Substitutions in an antibody Fv against TonB

The target is the energy transducer TonB from a Gemmatimonadota bacterium.

Target sequence: MWDQDIEGQTLLRVRVNDVGRVDDVEIMQSSGHPALDTAAVRGARSLRFEPARRNGKRIEVWAQVPVEFSKQAQPGGGDRY

Starting Fv, with heavy (HC) and light (LC) chains each numbered sequentially: VH: EVQLQQSGTVLARPGASVKMSCEASGYTSTVVEIHWVKQRPGQGLEWIGAIHLYSGVISYIQKFKGKAKLTAVTSTTSVYMELSSLTNEDSAVYYCTLWDLSTGREYWGQGTLVTVSA VL: EIVLTQSPVTLSVTPGDSVSLSCRASRDVNNFFHWFQQTSHESPRLLIKYADERASGIPSRFSGSGSGTDFTLSINSVETEDFGMYFCQQDLGFIATFGGGTKLEIK

A model of the two together, with the target as the first chain:
Amino acid sequence: MWDQDIEGQTLLRVRVNDVGRVDDVEIMQSSGHPALDTAAVRGARSLRFEPARRNGKRIEVWAQVPVEFSKQAQPGGGDRY
Amino acid sequence: EVQLQQSGTVLARPGASVKMSCEASGYTSTVVEIHWVKQRPGQGLEWIGAIHLYSGVISYIQKFKGKAKLTAVTSTTSVYMELSSLTNEDSAVYYCTLWDLSTGREYWGQGTLVTVSA
Amino acid sequence: EIVLTQSPVTLSVTPGDSVSLSCRASRDVNNFFHWFQQTSHESPRLLIKYADERASGIPSRFSGSGSGTDFTLSINSVETEDFGMYFCQQDLGFIATFGGGTKLEIK
Repeated sequence: MWDQDIEGQTLLRVRVNDVGRVDDVEIMQSSGHPALDTAAVRGARSLRFEPARRNGKRIEVWAQVPVEFSKQAQPGGGDRY
Repeated sequence: EVQLQQSGTVLARPGASVKMSCEASGYTSTVVEIHWVKQRPGQGLEWIGAIHLYSGVISYIQKFKGKAKLTAVTSTTSVYMELSSLTNEDSAVYYCTLWDLSTGREYWGQGTLVTVSA
Repeated sequence: EIVLTQSPVTLSVTPGDSVSLSCRASRDVNNFFHWFQQTSHESPRLLIKYADERASGIPSRFSGSGSGTDFTLSINSVETEDFGMYFCQQDLGFIATFGGGTKLEIK
């Protein structure tokens, strides 16, 4: 039940393939709340990225994605879910 | 390799209950879900509910609340579904499926046939 | 509960034809939307996940498109093993639903 006043951060790393799709997700650091971690993983599967490039060619990379659970907006790039 | 082995065919009387199992093996991810799906002969698929093995959360579609009960044994890879107060409408094949949320891969068990007759 | 409406109910084609199957959701499901195939009385299999991503081992003649409420499964040059049932599914949140299915049959 994650729609309460529970706050926390799940740190994910996601593998982004050469067409910008997520094809693997790992929990790097749990929020301490498995239900929030599950919501973070489910959300990460749906993300779309611009493919990374090396010398003009699209490549597969791992990216870190912090997912914060808060009712307040936060400065910076963590509050996207 | 991921495998889902379901328990065998059940013949039951109206009003009885049945408990069927789904044993999942070969997955390595932490965040996995086991879903249950009903299919009556010659008909489409109905989603029943899911158990989220990482969080322990269980969800049901409204039609199956009170009809189906999902459980998991905390020390094993087995998930169970119990159907109560059986009627002829419960005669169907019941599938379990596994979603590995890390890889996005999805797997189906072979199904359990339940036949309810007087 | 999110209702998925598939059309047509039945689609009769000759092998080699290209076809599109439609599924409309009663609410915006973003890309939490999947297609399944069942070509025998055996278990279904996943064809397309997250609207447009082919599942592992699925031939390139299958493709998916759409987002939100309107989704399409396309089969380029239908082969004889493709005849059977096709189901759409949404899984936005922790409760999923299936569409009623489209039967792809030989003309």

None of these binders has been made or assayed; all structures and binding effects are predictions.

Round 1 tries LC D91R+F94W in CDR-L3. LC D91 hydrogen-bonds through its backbone to target R42, and LC F94 rests against the same arginine. Given this pair, the model expects greatly diminished binding, and the starting design remains the incumbent. The variant cannot be placed reliably. A positive charge beside target R42 may repel it, or the larger indole may crowd it; the two effects cannot be separated.

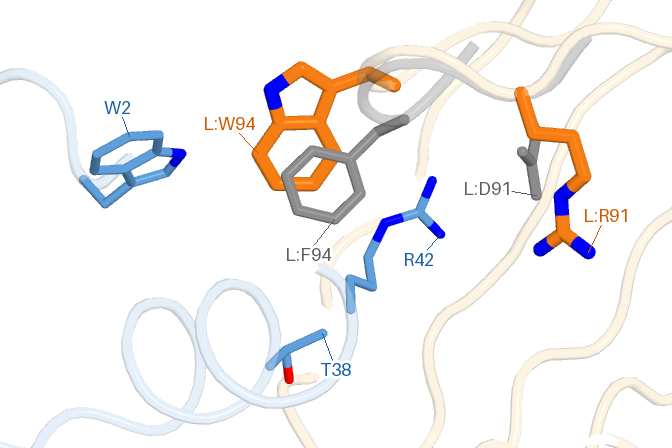
LC D91R+F94W overlaid on the earlier pose, with old side chains gray, new ones orange, and target W2, T38 and R42 blue. Here and below, any dashes link polar atoms that lie close in one sampled model; only those that persist from model to model count as bonds in the text.

Round 2 combines HC H52D + LC E53Q. The CDR-H2 histidine only grazes target T38 and R42, as the CDR-L2 glutamate does target R21, V22 and R45. At first pass, the pair seems to help predicted binding, and both substitutions are carried forward. HC D52 now packs against target T38 and hydrogen-bonds to it, while LC Q53 lies against target R21. A short carboxylate suits a threonine hydroxyl, though either substitution could supply the gain.

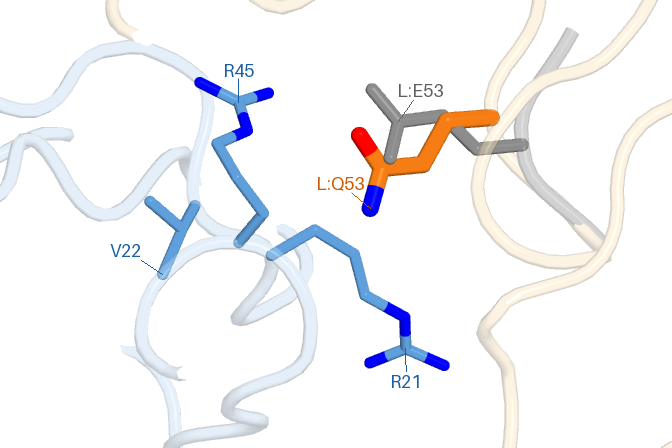
LC E53Q beside target R21, V22 and R45.

Round 3 makes LC N31H in CDR-L1, where the asparagine touches target S46 and hydrogen-bonds to its backbone. According to the prediction, this makes the binder worse at holding the target, and it is dropped. The Fv takes a different pose, with LC H31 against target P34 and D37. The ring may be unable to reproduce the small amide's bond, which would help set the original orientation.

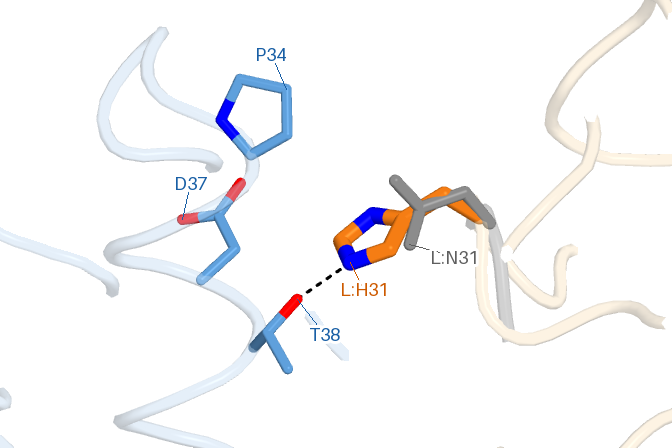
LC N31H near target P34, D37 and T38, with the old binder overlaid on the new pose.

Round 4 introduces HC G104K at a CDR-H3 glycine that brushes target R45. With this substitution, the model expects much weaker binding than the incumbent's. The lysine makes no closer contact, and HC L101 loses its packing on target R42. A long cationic side chain may disturb the loop's shape or sit poorly near the target's arginines.

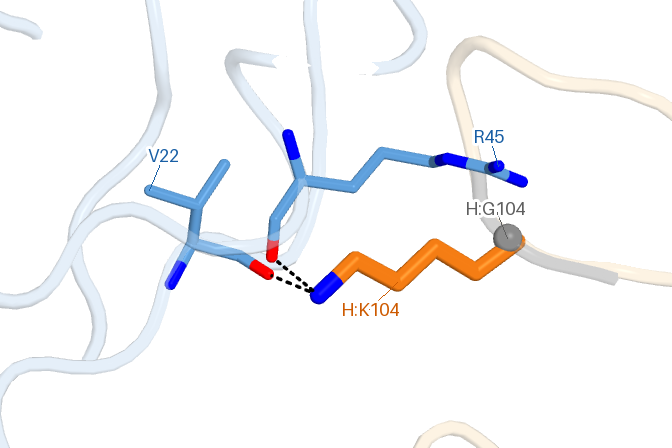
HC G104K beside target V22 and R45.

Round 5 tests HC D52K, replacing the aspartate that packs against and bonds to target T38. On a first reading of the prediction, it hurts binding badly, and the aspartate stays. No dependable pose emerges. The lysine side chain cannot accept a hydrogen bond, and it probably brings unwelcome length and positive charge close to target R42.

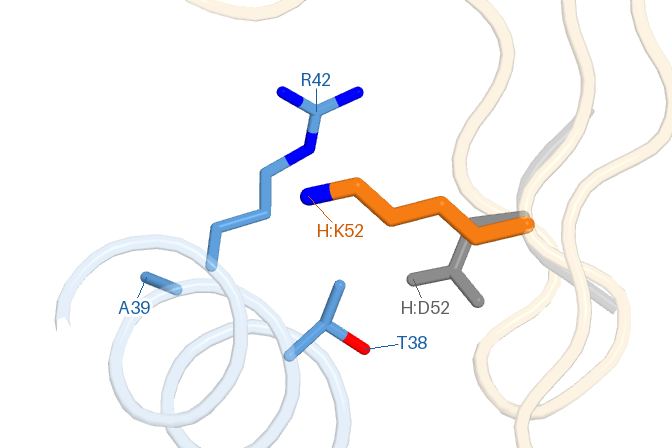
HC D52K overlaid on the earlier pose, near target T38, A39 and R42.

Round 6 makes HC E33Y in CDR-H1, where the glutamate forms a salt bridge with target R42. The prediction has this variant holding the target far less well than the incumbent. Its binding mode is unresolved, but the likely cost is the exchange of the arginine's charge partner for a bulky neutral ring.

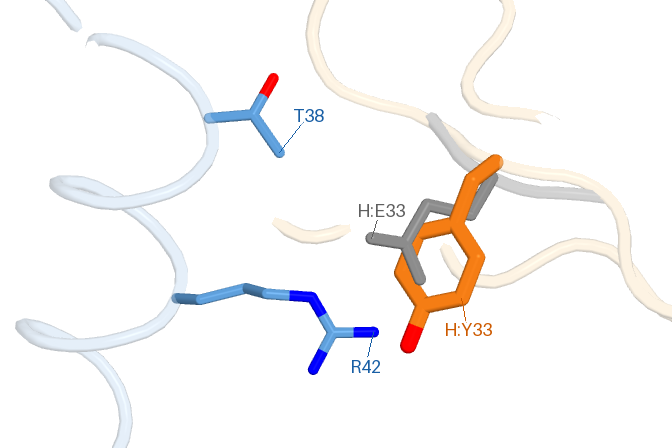
HC E33Y overlaid on the earlier pose, near target T38 and R42.

Round 7 pairs HC S102N + LC F33L. The CDR-H3 serine bonds to the backbone of target V25 through both its main chain and its side chain, and its main chain also bonds to target R45. LC F33, in CDR-L1, has no stable target contact. Given these substitutions, the model expects improved binding, and the variant becomes the incumbent. HC N102 keeps the serine's bonds, LC L33 likewise lacks a stable contact, and HC V31 gains packing on target V41. The amide may fit the target's strand edge better, or the leucine may adjust the loops indirectly; the contacts do not decide.

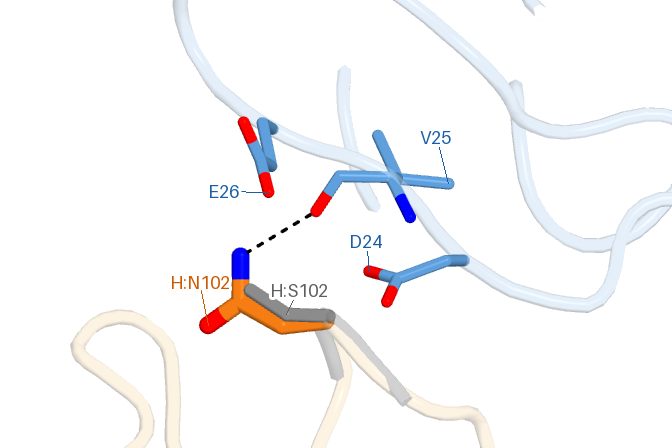
HC S102N beside target D24, V25 and E26.

Round 8 tries HC D52G + LC F32V. The aspartate bonds to and packs against target T38, and the CDR-L1 phenylalanine leans on target S46. At a glance, the pair seems to hurt predicted binding severely, and neither is kept. The model finds no convincing arrangement. Glycine removes the side chain that engages target T38, and branched valine may fit its loop poorly, but the blame cannot be apportioned.

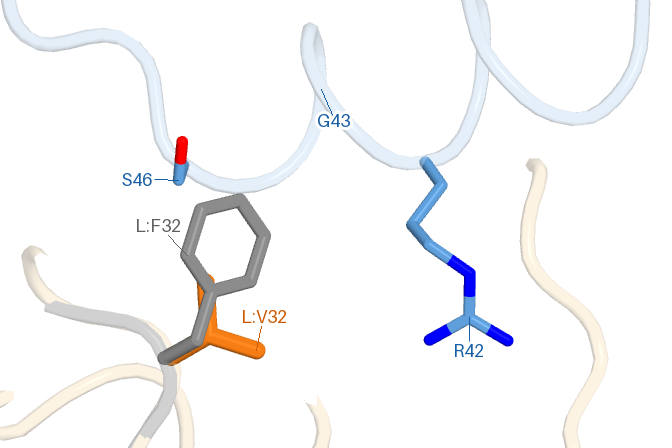
LC F32V overlaid on the earlier pose, near target R42, G43 and S46.

Round 9 makes HC Y54E+S55D in CDR-H2. The tyrosine lies across target I27, P34 and D37, and the serine meets target P34 and A35. According to the prediction, the binder becomes much worse at holding the target, so the incumbent stands. No trustworthy pose is found. Two carboxylates are plausibly costly to bury on a largely nonpolar patch that also carries an aspartate.

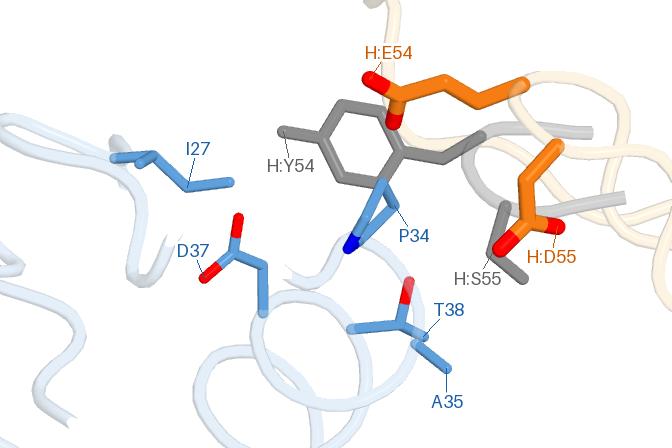
HC Y54E+S55D overlaid on the earlier pose, near target I27, P34, A35 and D37.

Round 10 combines HC T103A + LC Y50F. The CDR-H3 threonine skims target D23, D24 and R45. The CDR-L2 tyrosine packs against target R45 and S46, and its backbone bonds to target R48. For this pair, the model expects sharply diminished binding, and both are discarded. HC A103 only grazes target D24, and LC F50 retains just the packing on target R45. HC V31 also loses its packing on target V41, as does LC N31 on target S46. Such scattered losses suggest that one or both original side chains help seat the whole Fv.

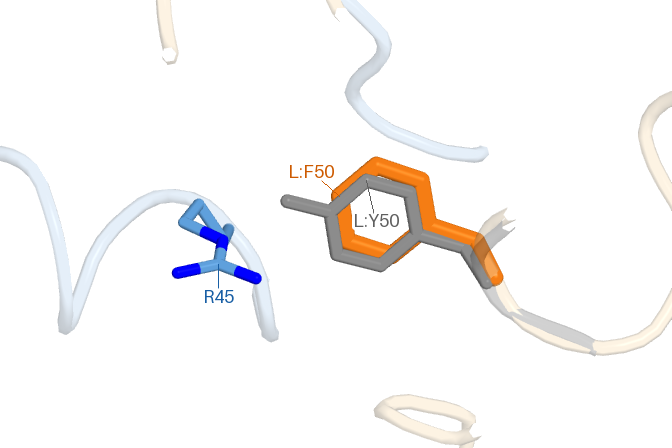
LC Y50F beside target R45, with the old binder overlaid on the new pose.

Round 11 tests HC Y54N+S55R, again replacing the residues that cover target I27, P34, A35 and D37. A quick look at the prediction suggests far poorer binding than the incumbent's. The complex has no well-defined geometry. Asparagine offers much less packing surface than tyrosine, and arginine may be too large to lie against the start of the target helix.

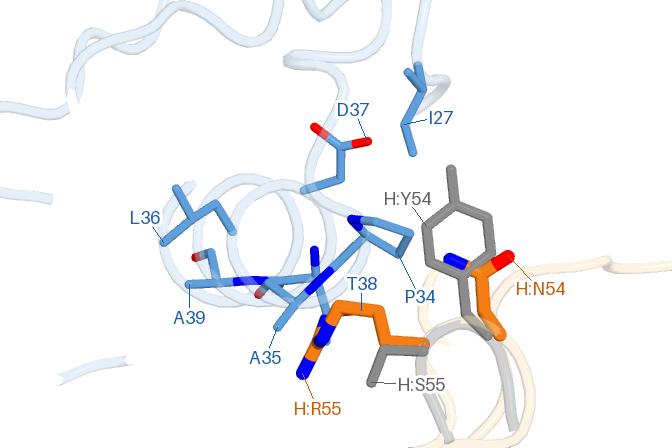
HC Y54N+S55R overlaid on the earlier pose, near target I27, P34, A35 and D37.

Round 12 makes LC F32Q, replacing the ring that leans on target S46. By the prediction, the binder now holds the target better, and this variant becomes the incumbent. The glutamine only brushes target R42 and S46, so its own contacts do not explain the gain. A flexible polar side chain may suit these polar surroundings better than phenylalanine or valine, letting neighboring loops settle.

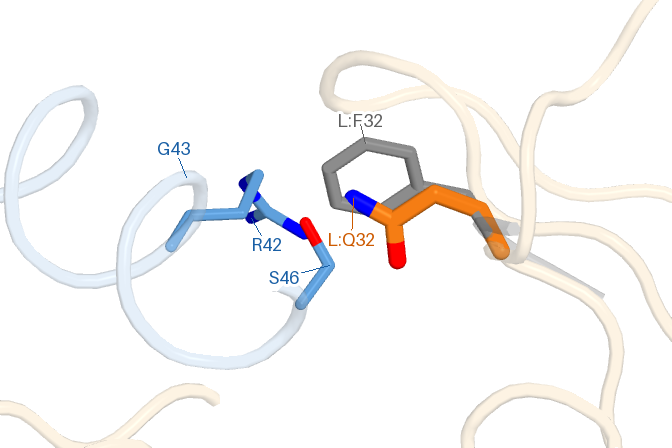
LC F32Q beside target R42, G43 and S46.

Round 13 tries HC Y54G. In the incumbent, this tyrosine covers target I27, P34 and D37 and also hydrogen-bonds to that aspartate. Given glycine here, the model expects greatly diminished binding, and the tyrosine stays. HC G54 scarcely reaches target P34, and HC L101 loses a backbone bond to target R45. This lone substitution points to the tyrosine side chain as an anchor, consistent with rounds 9 and 11.

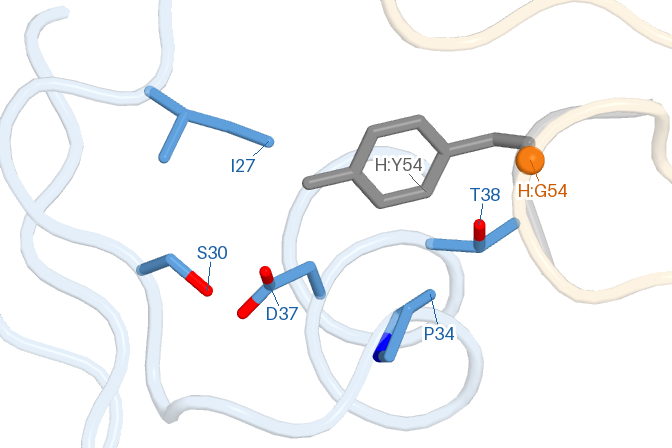
HC Y54G beside target I27, P34 and D37.

Round 14 pairs HC L101E + LC Y50D. The CDR-H3 leucine rests on target R42, with a backbone bond to target R45; the tyrosine rests on target R45 and S46, with a backbone bond to target R48. On first inspection, the pair seems very damaging to computed binding and is set aside. The variant has no reliable placement. Although acids might appear to suit these arginines, one or both positions probably need packing surface more than charge.

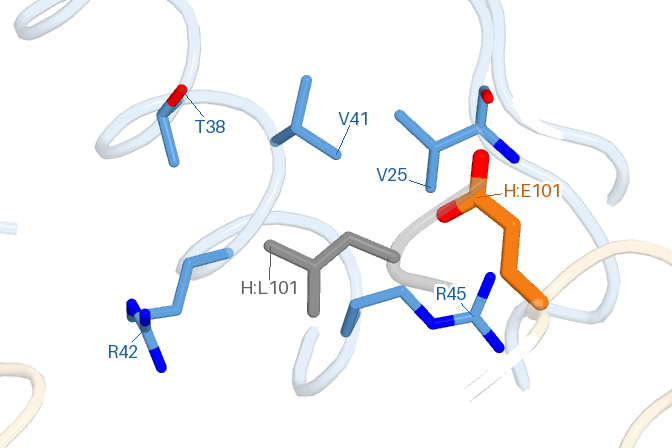
HC L101E overlaid on the earlier pose, near target V41, R42 and R45.

Round 15 combines HC E106D + LC Q32F. The CDR-H3 glutamate has no persistent target contact, and the glutamine lightly touches target R42 and S46. According to the prediction, the pair makes the binder far worse at holding the target, and the incumbent is retained. LC F32 again packs against target S46, but LC N31 no longer packs against target R48, and the backbone bonds from HC L101 to target R45 and LC G93 to target R42 disappear. Round 12 implies that phenylalanine accounts for some of the loss; the shorter acid may add to it by altering CDR-H3.

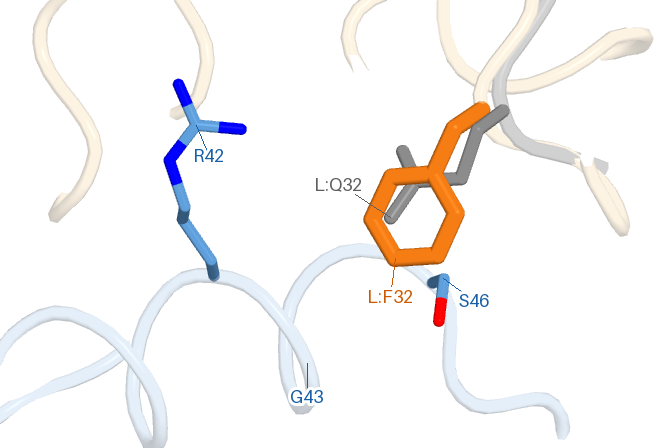
LC Q32F beside target R42, G43 and S46.

The best design overall is that of round 12, carrying HC H52D+S102N and LC F32Q+F33L+E53Q. Its modelled interface is confident, and it is predicted to bind far better than the start.

Final sequence: VH: EVQLQQSGTVLARPGASVKMSCEASGYTSTVVEIHWVKQRPGQGLEWIGAIDLYSGVISYIQKFKGKAKLTAVTSTTSVYMELSSLTNEDSAVYYCTLWDLNTGREYWGQGTLVTVSA VL: EIVLTQSPVTLSVTPGDSVSLSCRASRDVNNQLHWFQQTSHESPRLLIKYADQRASGIPSRFSGSGSGTDFTLSINSVETEDFGMYFCQQDLGFIATFGGGTKLEIK

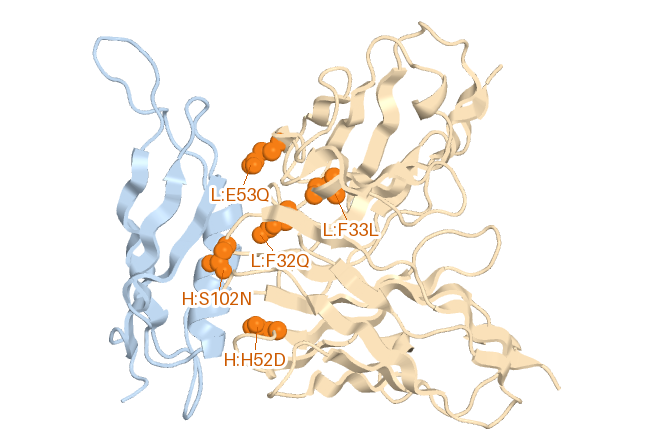
The whole final complex, with the target pale blue, the binder pale orange and side chains that differ from the start as orange spheres.

Against this target, the predictions favor precisely placed acids alongside good packing. In the final model, HC E33 and LC D91 form salt bridges with target R42, HC D52 bonds to target T38, and LC D52, never varied, pairs with target R21 and R48. Packing comes from a tyrosine at HC 54 over target I27, P34 and D37, with a small serine beside it, and from HC L101 and LC Y50 against target R42 and R45. Among these packing residues, only HC Y54 is tested alone.

Neutral amides are favored around that core: HC N102 at the backbone of target V25, LC N31 at the backbone of target S46, LC Q53 against target R21, and glutamine in preference to phenylalanine at LC 32. The evidence for HC N102 and LC Q53 comes from paired substitutions. The predictions argue for keeping glycine at HC 104, and against adding positive charge near target R42 and R45, putting rings at HC 33 or LC 31, or trading the packing residues for acids or much smaller side chains.